The starting design was a 126-residue nanobody directed at a nucleotidyltransferase domain-containing protein from Bacteroidota.

Target sequence: MIELKPYHKAIQEICKSQGVKRLELFGSYARNDFKKDSDMDFLVEFDLKQSGIFDRYLALLEALEKIFRKKVDLVEISSIKNPILLKSVSQDRKTVYEA

Starting nanobody: EVQLQASGGGLVQAGGSLRLSCAASGRISDILPVAWFRQAPGKEREFVTAIIWRAPLTSYTDSVKGRFTISRDNAKNTVYLEMNSLKPEDTAVYYCATRVSYSGRSVTEEEAYDYWGQGTQVTVSS

The nanobody sat against a helical stretch of the target, centered on the hydrophobic side chains of F54, Y57 and L58. Binder residues P33 in CDR1 and A50, I52, A55, L57 and S59 in CDR2 covered this patch. From CDR3, V107 touched the target's F54, S106 and the V107 backbone hydrogen-bonded to its D55, and Y102 lay over its A59 and E62. The binder's R54 was close to a like charge, the target's K71.

Residues are numbered sequentially along each chain, not by an antibody scheme. All structures, and every verdict on what an edit did to binding, came from computation rather than experiment.

## Trial 1: I51L and I52W

With I51L and I52W, predicted affinity was far lower, and the complex could no longer be modelled reliably. Binder I51 had only grazed the target's F54, whereas I52 had nestled against F54, Y57 and L58. A tryptophan may not fit that central spot, but the two edits were not separated.

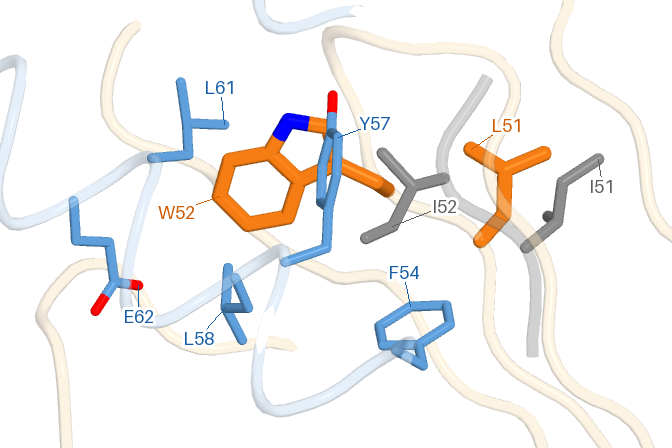
I52W and I51L beside target F54, Y57 and L58, with old side chains gray, new ones orange and target residues blue. Dashes in these pictures mark polar contacts in a single prediction; the description keeps to bonds found in a majority of the models.

## Trial 2: R99H

R99H was predicted to be harmless but brought no gain, so the parent sequence stayed. The CDR3 arginine had only brushed the target's L58, and histidine made no consistent contact. In this pose there was apparently little to lose.

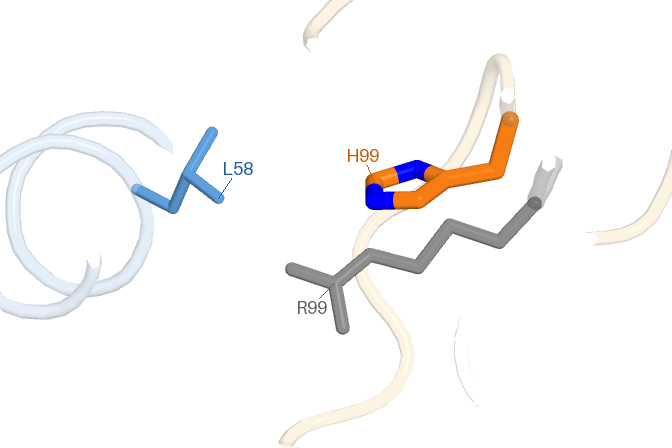
R99H near target L58.

## Trial 3: P56W

P56W ranked far lower, leaving no dependable model of the complex. The contacts did not explain this, since the proline had no stable hold on the target. Its ring restricts the backbone, so it may have shaped CDR2 for the neighbors that did touch.

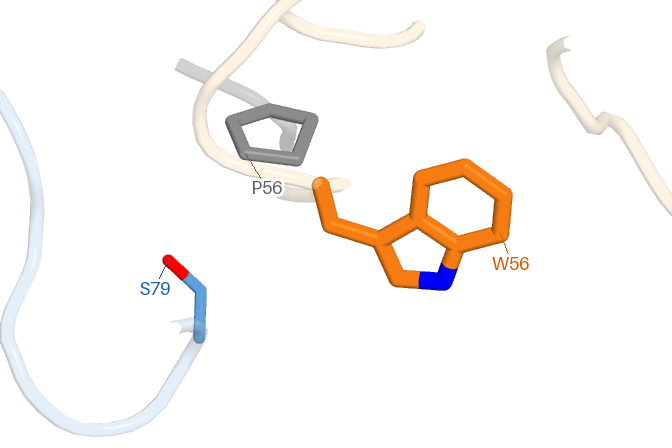
P56W near target S79.

## Trial 4: P33S and I51V

Predicted affinity increased with P33S and I51V, and this design became the parent sequence. Serine kept the proline's contact with target F54 but gave up L58, while V51 remained as marginal as I51.

Elsewhere, binder R99 formed a salt bridge with target D55, V107 settled against D55, and P56 reached target S79, although L57 lost F54. The smaller residues perhaps let the loops reseat, but neither edit could be credited alone.

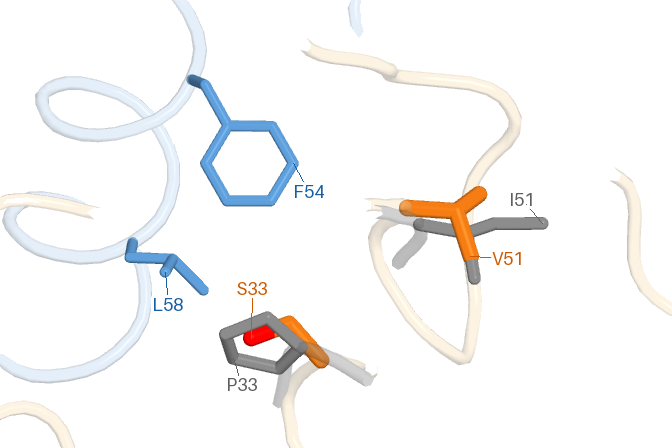
P33S and I51V with target F54 and L58.

## Trial 5: Y102R

Y102R was predicted to weaken binding greatly. The tyrosine had lain across the target's L58, A59 and E62. Arginine touched E62 and made a salt bridge with E65, but left L58 and A59. The new ion pair seemed a poor exchange for a ring covering the helix's nonpolar surface.

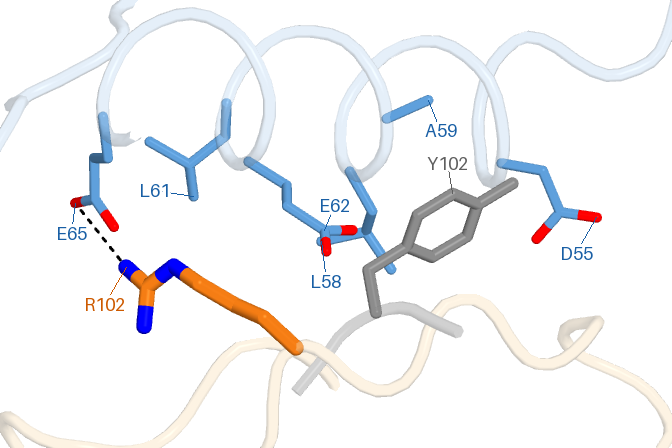
Y102R with target L58, A59, E62 and E65.

## Trial 6: V51I and I52R

The pair V51I and I52R ranked far lower, with no trustworthy placement on the target. V51I merely restored a residue that the starting design had accommodated. Suspicion therefore fell on I52R, which would have put a charge among the target's F54, Y57 and L58.

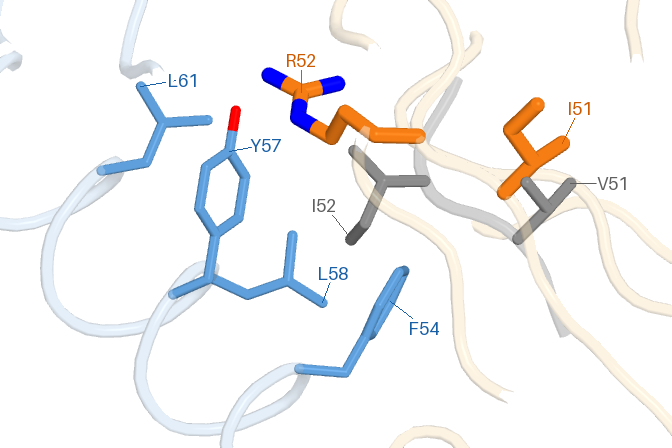
I52R and V51I near target F54, Y57 and L58.

## Trial 7: S29W and R99I

S29W with R99I lowered predicted affinity. Tryptophan, like serine, only skimmed the target's K71. Isoleucine could not replace the arginine's salt bridge to target D55 and scarcely reached L58, and binder S106 lost its hydrogen bond to D55. The weaker polar hold on that aspartate was a plausible cause, though S29W may have contributed.

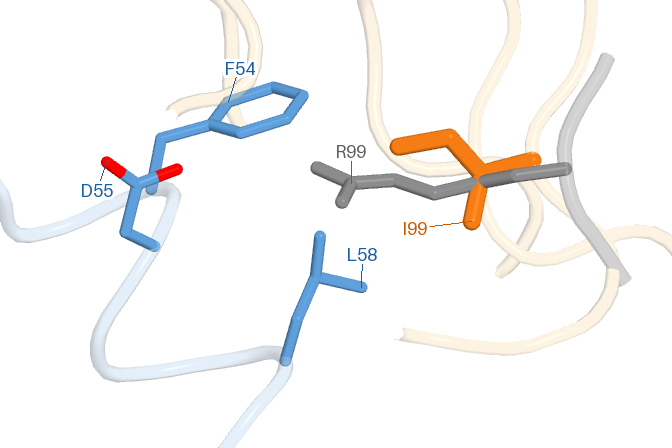
R99I with target F54, D55 and L58.

## Trial 8: L57I

L57I was predicted to be helpful and was carried forward. Leucine had touched the target's I53 and Y57; isoleucine kept Y57 and exchanged I53 for F54 and E76. Branching closer to the backbone apparently suited this aromatic surface. The gain came despite loss of the salt bridge from binder R99 to target D55, so that pair was not indispensable.

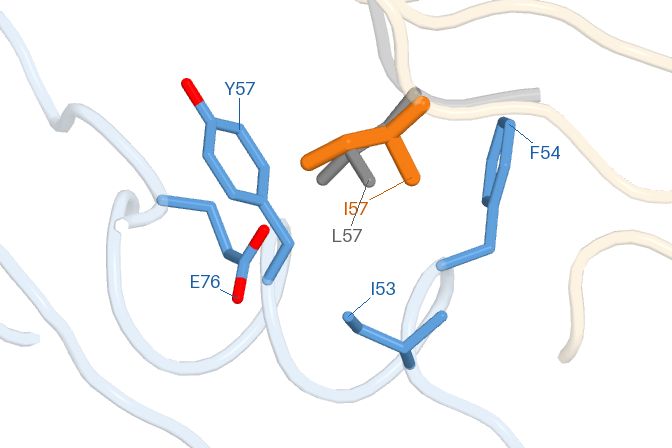
L57I among target I53, F54, Y57 and E76.

## Trial 9: R99Y and Y102N

Predicted affinity decreased sharply with R99Y and Y102N. Y99 rested on the target's L58, as the arginine had. N102 hydrogen-bonded to target E62 but no longer covered L58 or A59. The edits were not isolated, yet the pattern echoed Y102R, with polar contacts apparently failing to make up for the ring.

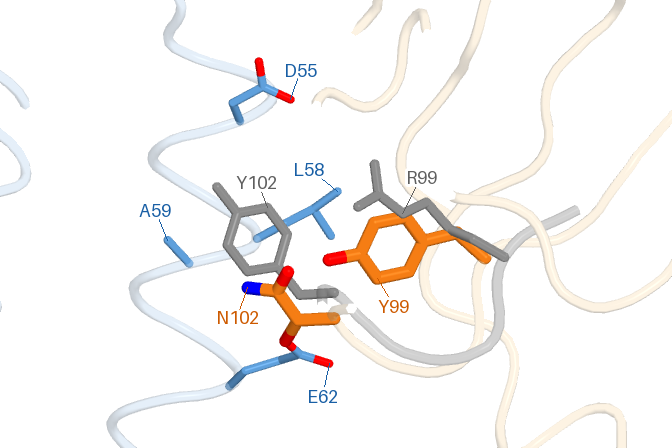
Y102N and R99Y with target D55, L58, A59 and E62.

## Trial 10: S33Y

S33Y ranked lower than the parent sequence. The tyrosine added target L58 to the serine's contact with F54, but binder R99 and Y102 both lost L58. Y102 also left A59 and hydrogen-bonded to target E65 instead. The large CDR1 side chain may have crowded CDR3 out of its place.

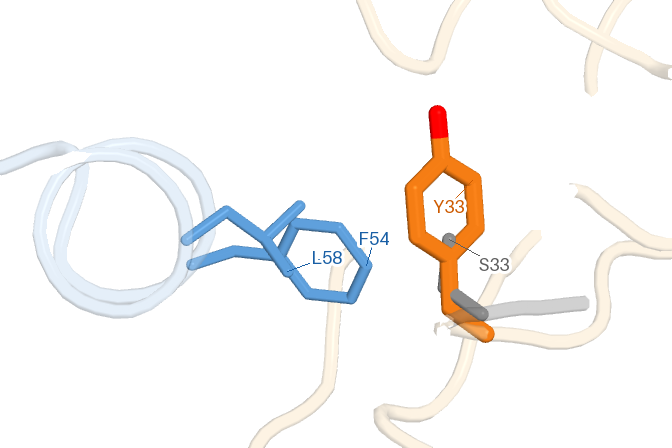
S33Y against target F54 and L58.

## Trial 11: I52Y

Predicted affinity was essentially unchanged by I52Y, which was not kept. Tyrosine preserved the contacts with target F54, Y57 and L58 and added hydrogen bonds to the backbone of F54 and L58. Meanwhile binder S33 lost F54, and Y102 shifted from target A59 toward L61 and E65. Gains and losses may have cancelled. Since this ring was tolerated, bulk alone seemed an incomplete explanation for trial 1.

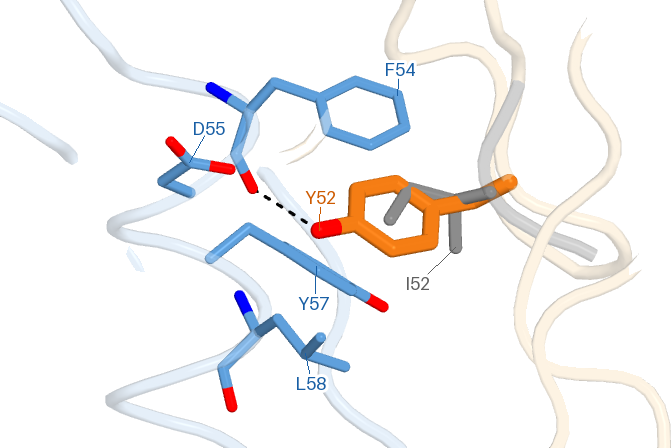
I52Y with target F54, Y57 and L58.

## Trial 12: S59R

S59R ranked about level with the parent sequence, which was retained. Arginine still touched target F54 and added a salt bridge to D55. However, binder R99 and Y102 came off L58, and Y102 left A59 for L61 and E65, perhaps offsetting the new charge pair. A similar shift had accompanied S33Y, so this movement alone did not appear to decide the outcome.

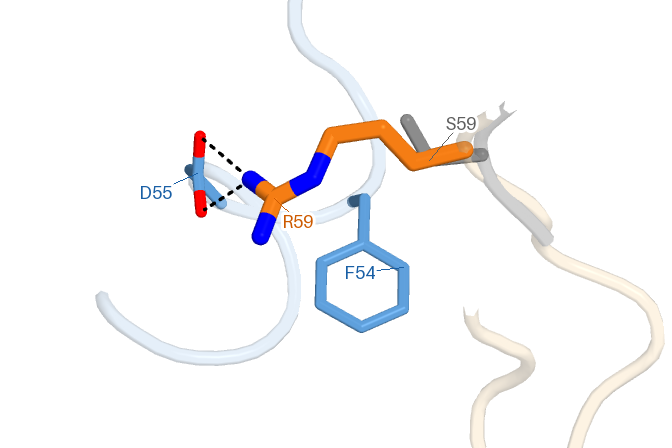
S59R with target F54 and D55.

## Trial 13: L32R and S33N

Together, L32R and S33N were predicted to strengthen binding, and both entered the parent sequence. Leucine had touched the target's L58, whereas arginine lay along L61 and formed salt bridges with E62 and E65. Asparagine kept the serine's contact with F54. Binder R99 left L58 and regained its salt bridge to D55, while S106 lost its hydrogen bond there.

Reaching the glutamates from CDR1, with Y102 still in place, was the likeliest source of the gain, although S33N was not tested separately.

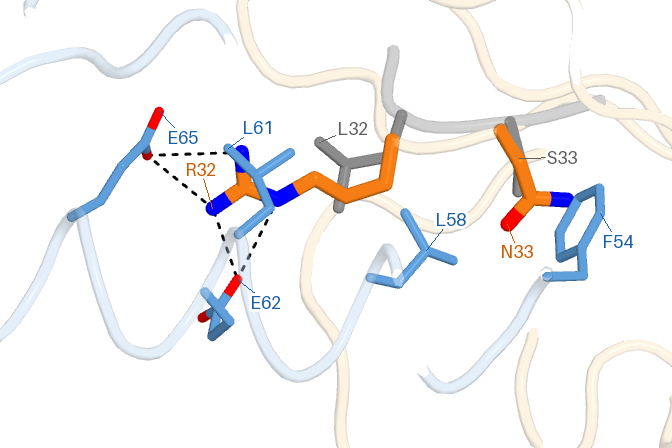
L32R and S33N with target F54, L58, L61, E62 and E65.

## Trial 14: I52L and S106K

Combining I52L with S106K gave a much lower predicted affinity. Leucine met the same target residues as isoleucine, F54, Y57 and L58. Lysine, like serine, hardly reached target D55 and formed no salt bridge. Binder Y102 lost a contact with D55, but the contacts otherwise offered little explanation for so large a drop.

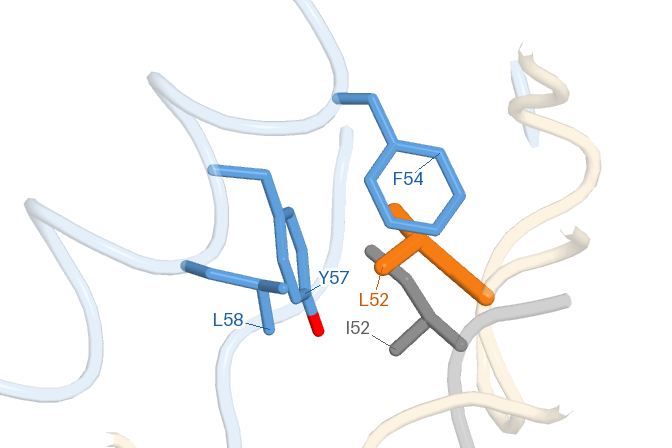
I52L against target F54, Y57 and L58.

## Trial 15: P56V

P56V was predicted to be harmful, even though valine touched the target's S79 just as proline had. As with P56W, the contacts gave no reason. Both results were consistent with proline holding CDR2 in a useful shape.

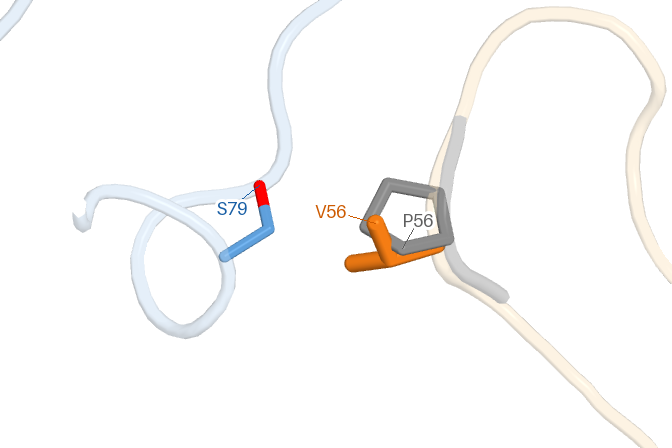
P56V beside target S79.

## Trial 16: I52L and R99M

The design with I52L and R99M ranked lower. L52 again met the target's F54, Y57 and L58, while methionine traded the salt bridge to D55 for contact with L58. Binder I57 lost target Y57, and Y102 lost D55. Either edit could have been responsible, though I52L's presence in both this trial and trial 14 hinted that leucine fitted less well.

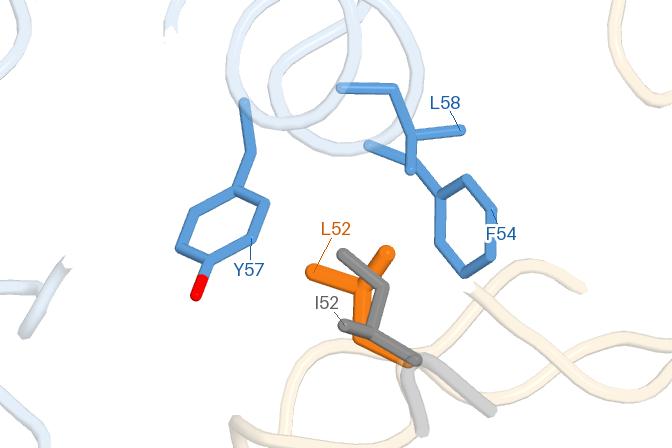
I52L with target F54, Y57 and L58.

## The final design and what the target favors

The best design was the one from trial 13, carrying L32R, P33N, I51V and L57I relative to the start. It ranked far higher than the starting nanobody, with moderate confidence in its modelled interface. Binder R54, once near the target's K71, now formed a salt bridge with its D73.

Final sequence: EVQLQASGGGLVQAGGSLRLSCAASGRISDIRNVAWFRQAPGKEREFVTAVIWRAPITSYTDSVKGRFTISRDNAKNTVYLEMNSLKPEDTAVYYCATRVSYSGRSVTEEEAYDYWGQGTQVTVSS

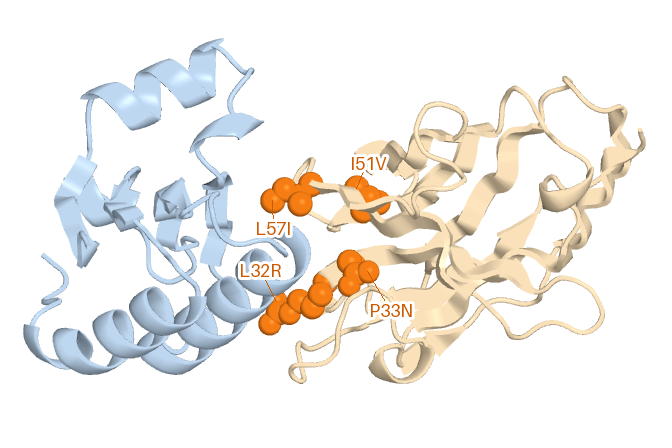
The final complex, with the target pale blue, the binder pale orange and side chains that differ from the start as orange spheres.

The predictions favored a close hydrophobic fit over the target's F54, Y57 and L58, built on isoleucines at binder positions 52 and 57 and supported by A50, A55 and V107. Tyrosine was tolerated at 52, whereas designs with tryptophan, arginine or leucine there ranked lower, always alongside another edit. Proline was preferred at 56, a modest polar side chain rather than tyrosine at 33, and tyrosine at 102 to cover target L58 and A59.

Around that core, the predictions favored arginines facing the acidic rim, with binder R32 toward target E62 and E65 and, less certainly, R99 toward D55. They argued against putting charge in the hydrophobic center, removing the CDR2 proline, or giving up the Y102 ring for an extra salt bridge or hydrogen bond.